# Substitutions in a minibinder against a Paenibacillus CheX-like protein

The target was the chemotaxis phosphatase CheX-like domain-containing protein from Paenibacillus: MNHEEQYFQAFMAKSAAYITGLGISGLRELEDDEEGLYLEDVTAFIQLSGVIQGGVILTVDHGLAGALAHKFMLEDITEEEAAQYGVEVVAEIANVISGNALTDRDEHDIFLGAPLVIVTKKAELRSKFSNFFVKRFQTNSGNFYCIYIPSQNKSELARILAI

The starting design was a 79-residue minibinder: QANIGDYRITAEIDDDDDDDADSALVKLTIESENGKREQVFQVFLPADARGLKDPRLRRAALYGAVGEAIRFMAYLMIN

In silico complex, binder last:
């Protein structure tokens, strides 16, 4: 298993463990389906650099983002507050999970950027290239996806994103 | 607005003119021979910038995040 696959497997495992550890119930993995790849409502993107490069993504539907806010804050909050905090909570969770996924890589120089958080309405992605790593999960509170996009994609835009 | 290969990419940014804005709304348009795709999304000020008190630094950080988000979303919409 190469470095990219190893990191993505860890990221998936840590995502599932963290979200269920917060008390989100009903987690199950979804089969790959005929629908195209799309972003959910709240998306956190974290840039990777070093021995692997690219972007790792946690994308979460609105209901789950709110449920995560309720669990993460460890205090009673209203639904309005949960919706308001959901963006920040998804960002923080993505930051924690992405960092936790690095702990099994002793000598590897993989560096994480700060989370970039975007809110959309189910943005459809073009899935022409099968070099994306994708795992879809369902919970009783909503769906989330783990996505890893290696920088080896041949898009002109990917080559311009160097910092 | 930029051309990348066979694509024309246009971004319209609608932010509050107030320097205290924590987010910006972006309309991204991608045109190709096969058609036109549009996506609207909201970009949020990064966590490490939320503590900045200088409005110019906050606005610069927000626009940096907007630029990064535009590149990210365009890459996903093309590929």
């Amino acid at each position: 298993m190469n470095h990219e696959e190893q990191y993505f497997q860890a990221f998936m495992a840590k995502s599932a463990a963290y979200i269920t550890g917060l008390g989100i119930s009903g987690l199950r993995e979804l089969e790959d389906d005929e629908e195209g790849l799309y972003l959910e409502d709240v998306t956190a993107f974290i840039q990777l650099s070093g021995v692997i490069q690219g972007g790792v993504i946690l994308t979460v539907d609105h209901g789950l983002a709110g449920a995560l806010a309720h669990k993460f804050m460890l205090e009673d909050i209203t639904e309005e507050e949960a919706a308001q905090y959901g963006v920040e909570v998804v960002a923080e969770i993505a930051n924690v999970i992405s960092g936790n996924a690095l702990t099994d890589r002793d000598e590897h120089d993989i560096f994480l950027g700060a989370p970039l958080v975007i809110v959309t309405k189910k943005a459809e992605l073009r899935s022409k290239f099968s070099n994306f790593f994708v795992k879809r999960f369902q919970t009783n509170s909503g769906n989330f996806y783990c996505i890893y996009i290696p920088s080896q994609n041949k898009s002109e835009l990917a080559r311009i994103l160097a910092i | 607005q930029a051309n990348i290969g066979d694509y024309r990419i246009t971004a319209e940014i609608d932010d509050d003119d107030d320097d205290d804005a924590d987010s910006a709304l972006v309309k991204l348009t991608i045109e190709s021979e096969n058609g036109k795709r549009e996506q609207v999304f909201q970009v949020f000020l990064p966590a490490d910038a939320r503590g900045l008190k200088d409005p110019r630094l906050r606005r610069a950080a927000l626009y940096g995040a907007v630029g990064e988000a535009i590149r990210f979303m365009a890459y996903l919409m093309i590929n």

The site combined an exposed target strand (Leu116 to Val119), an adjoining loop bearing Arg126, and a hydrophobic surface including Leu39, Phe45, Ile149 and the helix around Leu157. The binder's fourth strand paired with the target strand, while its helix covered the hydrophobic surface.

All structures and effects here came from computational prediction, and none was confirmed by experiment. Each mutant was made from, and compared with, the best design so far, called the reference. Substituted residues always belong to the binder.

## Ile4Met, Gln39Asn, Met73Lys, Leu76Ala

Methionine stood in place of Ile4, asparagine of Gln39, lysine of Met73 and alanine of Leu76. Ile4 had no lasting contact, Gln39 touched target Ala123, and the helix residues Met73 and Leu76 covered nonpolar side chains, including target Ile118 and Phe132.

Predicted binding was far weaker, with no reliable pose. Burying a charge and shortening leucine may both have spoiled the hydrophobic packing.

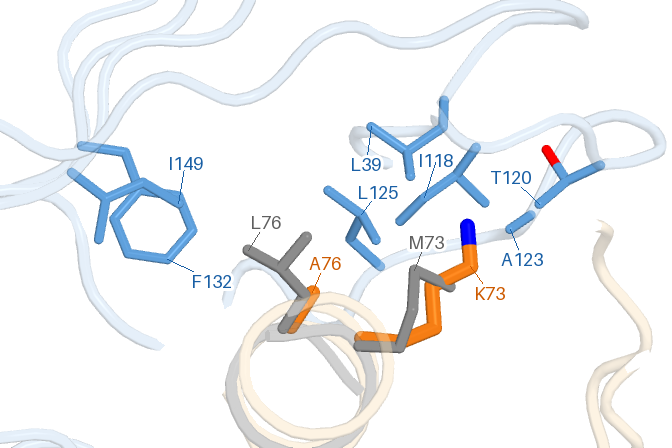
Leu76Ala and Met73Lys overlaid on the reference pose near target Leu39, Ile118 and Phe132, with old side chains gray, new ones orange and target residues blue. Throughout, dashed lines are the polar contacts of just the one model drawn; the text counts only contacts that most of the models share.

## Val43Ile, Glu68Pro, Ala69Leu, Phe72His

Isoleucine replaced Val43, which grazed the target strand. In the helix, proline replaced Glu68 and leucine Ala69, both against target Leu116, and histidine replaced Phe72, against target Phe45 and Ile57.

The mutant was predicted to bind much more weakly and could not be placed confidently. Proline may have distorted the helix, or leucine crowded the interface.

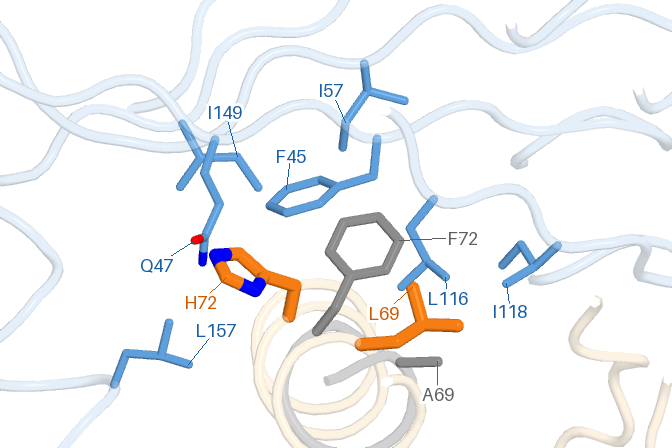
Phe72His and Ala69Leu near target Phe45, Ile57 and Leu116.

## Arg37Ile, Gln42Asn, Val43Lys, Glu68Gln

This mutant had isoleucine in place of Arg37, asparagine of Gln42, lysine of Val43 and glutamine of Glu68. Arg37 and Gln42 had hydrogen-bonded to the backbone of target Glu124 and Val119, respectively; the others lay by target Leu116.

The set was computed to be highly unfavorable, leaving the pose uncertain. Lysine probably suited its nonpolar surroundings poorly, and isoleucine could not supply arginine's hydrogen bond.

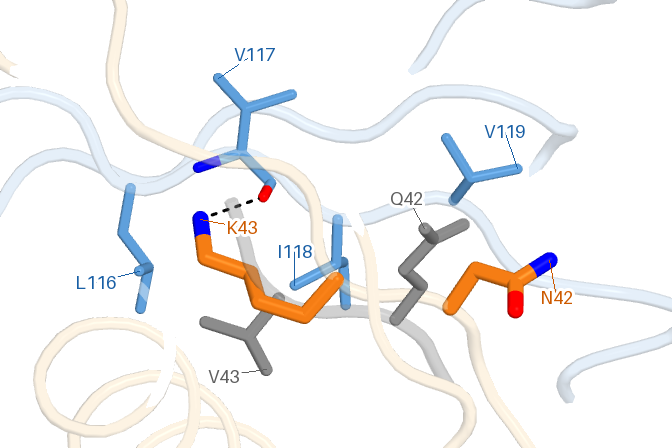
Gln42Asn and Val43Lys beside target Leu116 to Val119.

## Gln42Leu, Phe44Leu, Arg50His, Ala69Arg

Leucine replaced both strand-pairing residues Gln42 and Phe44, the latter also resting on target Val87 and Val119. Histidine replaced Arg50, salt-bridged to target Glu88, and arginine replaced Ala69, against target Leu116 and Ile118.

Predicted binding was much weaker, and no dependable complex emerged. Plausible causes included losing the aromatic ring and forcing a long, charged side chain into alanine's space.

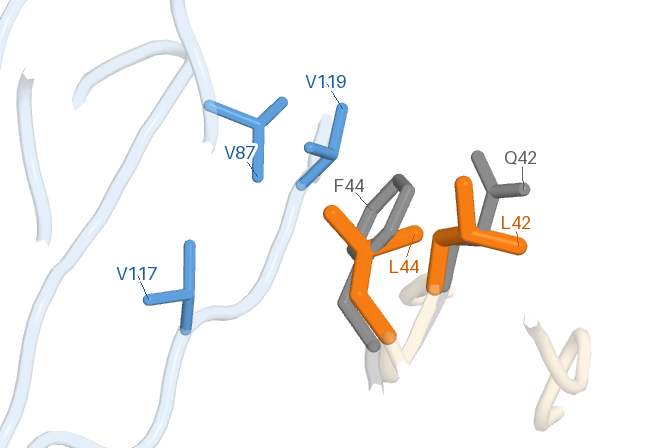
Gln42Leu and Phe44Leu overlaid on the reference pose near target Val87, Val117 and Val119.

## Phe41Glu, Phe72Trp, Asn79Gln

Glutamate stood in place of Phe41, tryptophan of Phe72 and glutamine of Asn79. Their contacts had included target Ile118, Phe45 and the Lys128 backbone, respectively.

Predicted binding was essentially unchanged, and the reference stayed. Glu41 and Gln79 only brushed the target, while Trp72 kept target Phe45 and reached Gly55 and Ile149. Its packing may have offset the losses.

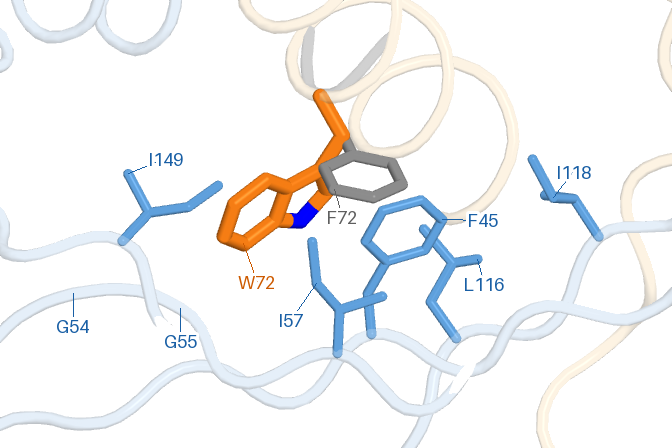
Phe72Trp near target Phe45, Gly55 and Ile149.

## Gln42Arg, Asp48Glu, Asn79Asp

Arginine replaced Gln42, paired with target Val119; glutamate replaced Asp48, which grazed target Ala114; and aspartate replaced the terminal Asn79, against target Lys128 and Phe129.

This mutant was predicted to bind more tightly and became the reference. Arg42 preserved the pairing, binder Gln39 and Val40 gained hydrogen bonds to target Thr120, and Asp79 formed a salt bridge with target Arg126. The charge pairing likely helped, though its share was not isolated.

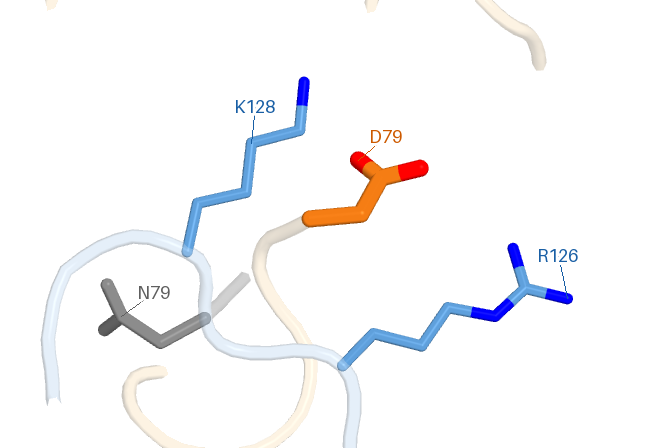
Asn79Asp near target Arg126 and Lys128, with the earlier binder overlaid on the new pose.

## Ile4Thr, Phe41Tyr, Phe44His, Ala69Trp

The mutant carried threonine in place of Ile4, tyrosine of Phe41, histidine of Phe44 and tryptophan of Ala69. Ile4 had touched target Ile160, and the others the target strand.

These substitutions were computed to be very unfavorable, with no trustworthy pose. Tryptophan probably overfilled alanine's space, and histidine offered the target valines a more polar partner.

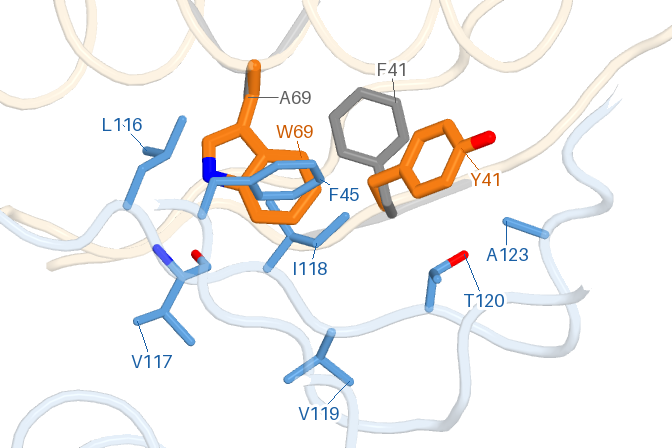
Ala69Trp and Phe41Tyr overlaid on the reference pose near target Leu116, Ile118 and Thr120.

## Phe41Glu, Val43Ile, Glu68Asp, Ala74Lys

Glutamate replaced Phe41, isoleucine Val43 and aspartate Glu68, all facing the target strand. Lysine replaced Ala74, which skimmed target Leu161.

Predicted binding was far weaker and the placement unresolved. Because Glu41 had been tolerated in another combination, suspicion fell on the others, such as aspartate, a poor helix former.

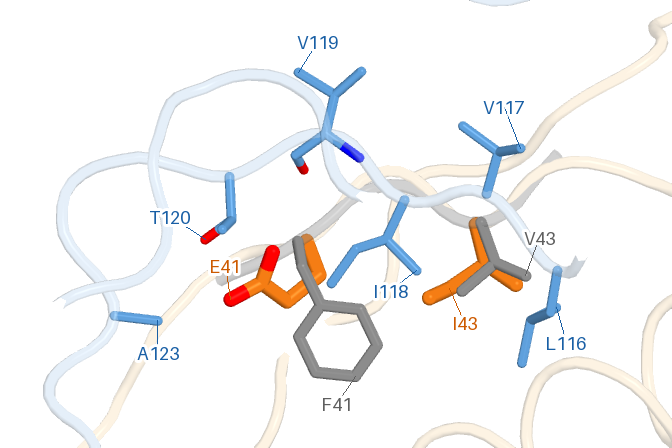
Phe41Glu and Val43Ile overlaid on the reference pose along target Leu116 to Thr120.

## Arg42Glu, Phe44Tyr, Met73Gly, Leu76Lys

Glutamate stood in place of Arg42 and tyrosine of Phe44, both strand-pairing residues. Glycine replaced Met73, against target Leu39 and Ile118, and lysine replaced Leu76, among target Phe45, Leu125, Phe132 and Ile149.

The mutant was predicted to bind far more weakly, without a credible pose. Glycine likely left a cavity, while lysine brought charge into a hydrophobic pocket.

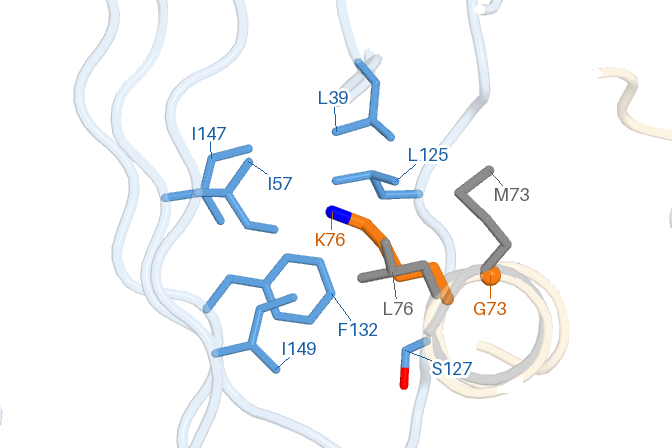
Leu76Lys and Met73Gly overlaid on the reference pose near target Leu39, Leu125 and Phe132.

## Asn34Lys, Arg50Lys, Gly67Asp, Phe72Leu

Lysine replaced Asn34 and aspartate Gly67, neither in steady contact. Lysine also replaced Arg50, the partner of target Glu88, and leucine replaced Phe72, against target Phe45 and Leu116.

Predicted binding was stronger, making this the reference. Lys50 retained the salt bridge, Leu72 still met target Phe45, and binder Phe44 added packing on target Val117. Lys34 and Asp67 stayed clear of the target, and the contacts did not readily explain the gain.

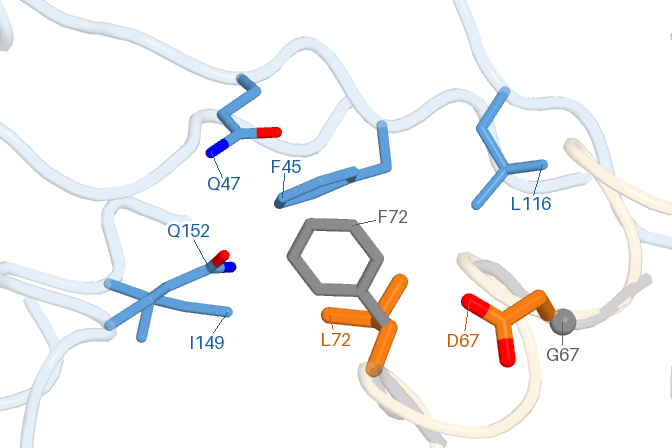
Phe72Leu and Gly67Asp near target Phe45, Gln47 and Leu116.

## Ile9Met, Val40Ile, Glu48Asp, Met73Lys

This mutant had methionine in place of Ile9, isoleucine of Val40, aspartate of Glu48 and lysine of Met73. Ile9 and Glu48 had made glancing contacts, Val40 a backbone hydrogen bond to target Thr120, and Met73 had covered target Leu39 and Ile118.

The combination was computed to be strongly unfavorable, and its pose was unreliable. With the other substitutions conservative, a buried Lys73 was the likeliest cause.

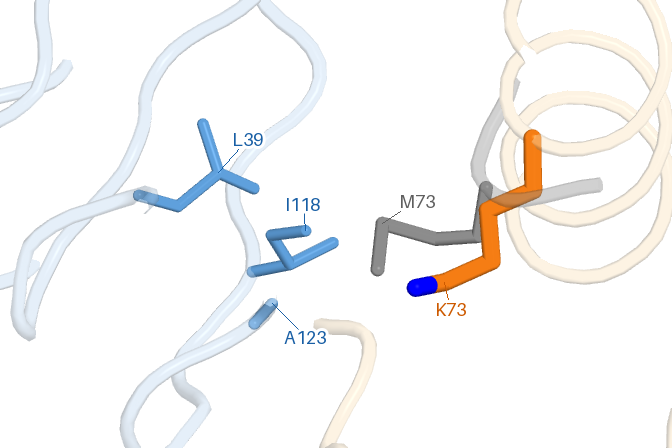
Met73Lys overlaid on the reference pose near target Leu39, Ile118 and Ala123.

## Lys34Glu, Lys50Asn, Ala65Val, Leu76Tyr

Glutamate replaced the noncontacting Lys34, asparagine replaced Lys50 opposite target Glu88, and valine replaced Ala65 near target Leu116. Tyrosine replaced Leu76, against target Leu125, Phe132 and Ile149.

Predicted binding was weaker. The salt bridge vanished, and Tyr76 traded target Leu125 and Phe132 for Phe45 and a backbone bond to Arg126. Either the lost charge or a poorer pocket fit could have been responsible.

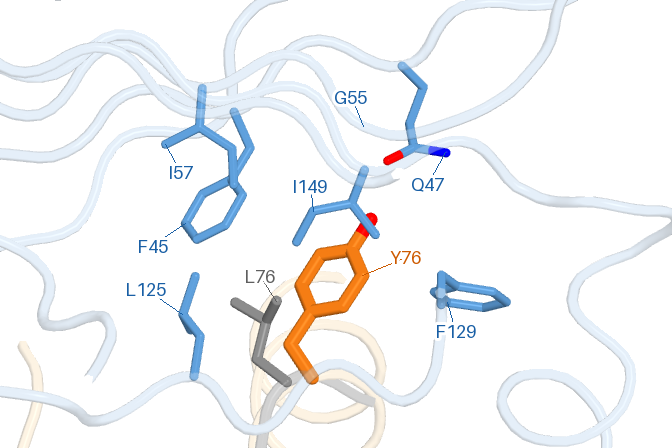
Leu76Tyr near target Phe45, Leu125 and Ile149.

## Phe41Gln, Arg71Met, Tyr75Ala

Glutamine stood in place of Phe41, methionine of Arg71 and alanine of Tyr75. The first two had touched target Thr120 and Leu161, respectively, while Tyr75 spanned target Phe132, Ile149 and Leu157.

The mutant was predicted to bind much more weakly and found no convincing pose. Removing tyrosine's broad ring probably cost substantial packing.

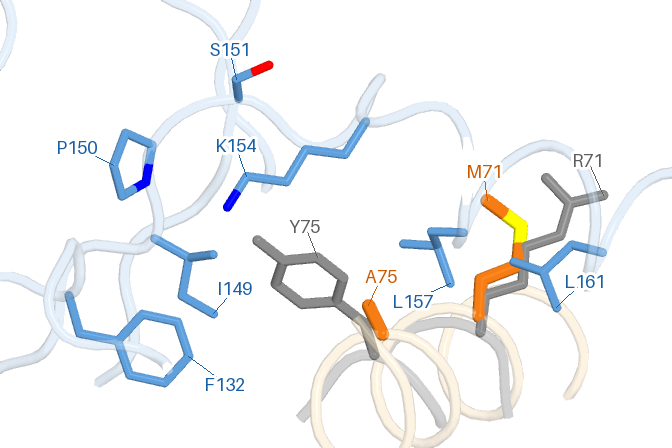
Tyr75Ala and Arg71Met overlaid on the reference pose near target Phe132, Leu157 and Leu161.

## Gln1Gly, Lys53Pro, Glu68Phe, Ile78Gln

Glycine replaced Gln1 and proline Lys53, both noncontacting loop residues. Phenylalanine replaced Glu68, against target Leu116, and glutamine replaced Ile78, which grazed target Phe129 and Ile160.

Predicted binding was far stronger, and this became the reference. Phe68 gathered target Phe45, Leu116, Ile160 and Leu161, and Gln78 formed a backbone hydrogen bond with target Ser127. Exchanging a carboxylate for a ring on this nonpolar patch was the likeliest explanation, though it was never tested alone.

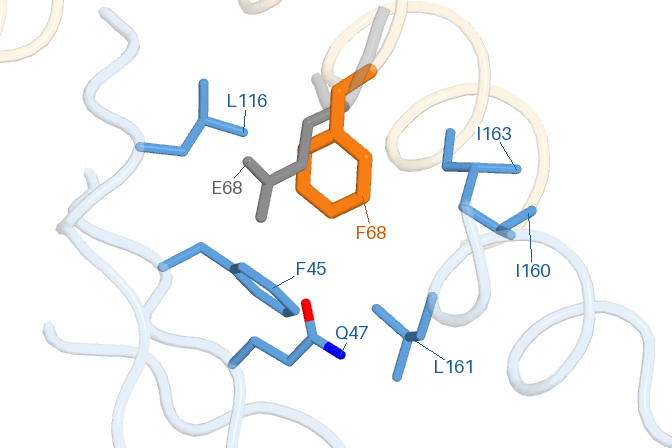
Glu68Phe among target Phe45, Leu116, Ile160 and Leu161.

## Arg42Lys, Glu48Lys, Leu72Val, Asp79Asn

Lysine replaced both Arg42, paired with target Val119, and Glu48, near target Ala114. Valine replaced Leu72, against target Phe45, and asparagine replaced Asp79, the partner of target Arg126.

The set was computed to be unfavorable. Strand pairing and the Phe45 contact survived, but the salt bridge disappeared and binder Phe68 lost target Ile160. The missing charge and valine's shorter reach may both have mattered.

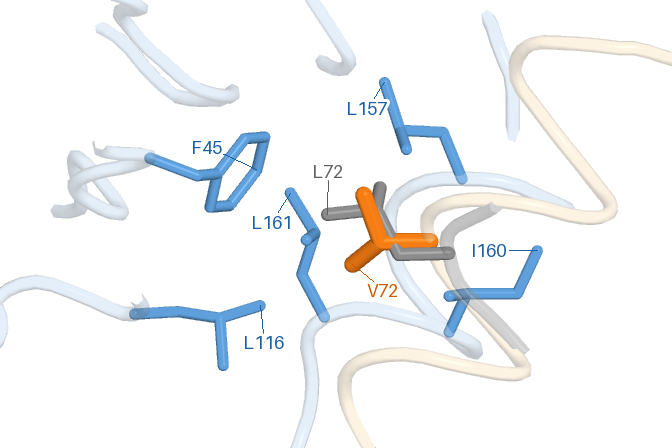
Leu72Val near target Phe45, Leu116 and Ile160.

## Gln39Arg, Arg42Asn, Glu48Lys, Arg71Met

The mutant had arginine in place of Gln39, which hydrogen-bonded to target Thr120 and Lys121, and methionine in place of Arg71, against target Ile160 and Ile163. Asparagine replaced the strand-pairing Arg42, and lysine the peripheral Glu48.

Predicted binding was much weaker. Asn42 stayed paired, but Arg39 lost glutamine's hydrogen bonds, binder Arg37 lost its bond to target Glu124, and Met71 shifted to target Leu157 and Leu161. Arginine may have been ill suited to this lysine-bearing target loop.

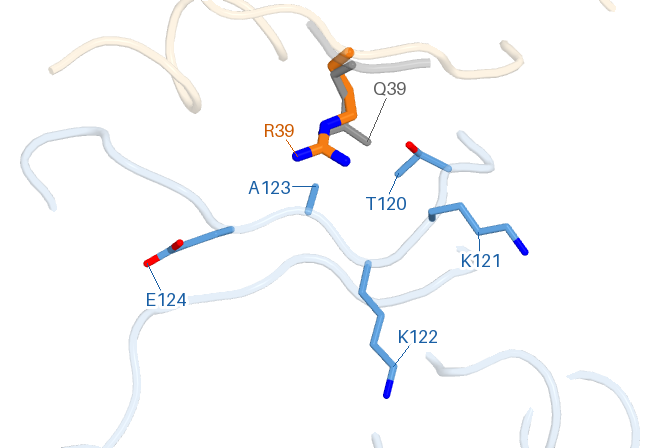
Gln39Arg beside target Thr120 to Glu124.

## Arg37Asn, Phe44Trp, Glu48Asn, Arg71Lys

Asparagine replaced Arg37, bonded to target Glu124, and Glu48, near target Ala114. Tryptophan replaced Phe44, on target Val87, Val117 and Val119, and lysine replaced Arg71, on target Ile160 and Ile163.

This mutant was predicted to bind more weakly. Trp44 kept the same partners, but Asn37 lost the hydrogen bond and Lys71 lost target Ile163, suggesting that arginine's reach had been useful.

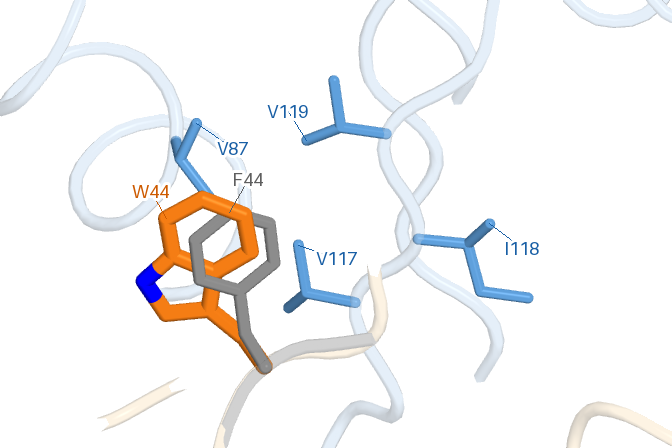
Phe44Trp against target Val87, Val117 and Val119.

## What the target wants from a binder

The best design was the mutant that introduced Phe68, which also inherited the sets containing Asp79 and Leu72. It had a confidently modelled interface and was predicted to bind far more tightly than the start: GANIGDYRITAEIDDDDDDDADSALVKLTIESEKGKREQVFRVFLPAEAKGLPDPRLRRAALYGAVDFAIRLMAYLMQD

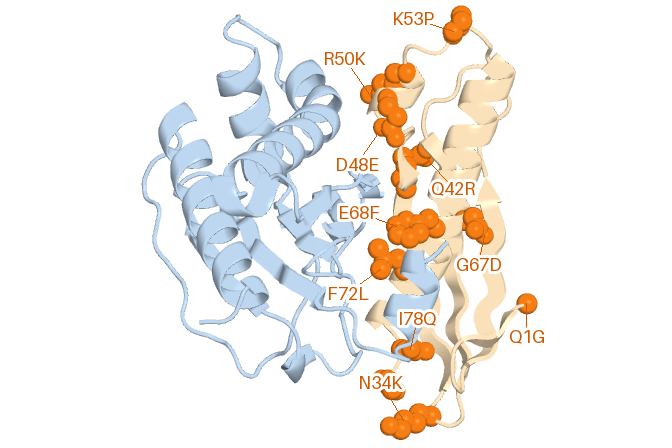
The final complex, with the target pale blue, the binder pale orange and side chains differing from the start as orange spheres.

Since substitutions always came in groups, individual preferences remained inferences. The predictions favored a hydrophobic helix face: an aromatic ring at binder position 68, little bulk at 69, leucine at 72 and 76, methionine at 73 and tyrosine at 75, flanked by the long Arg71. Alongside it, they favored backbone pairing through binder positions 42 and 44, with Phe44 covering the target valines.

At the rim, the predictions favored Arg37 and Gln39 hydrogen-bonding to the target loop, a positive charge at 50 for target Glu88, and a negative charge at 79 for target Arg126. They disfavored combinations that enlarged Ala69, put charge at 73 or 76, stripped the side chains at 73, 75 or 76, or gave up those rim interactions.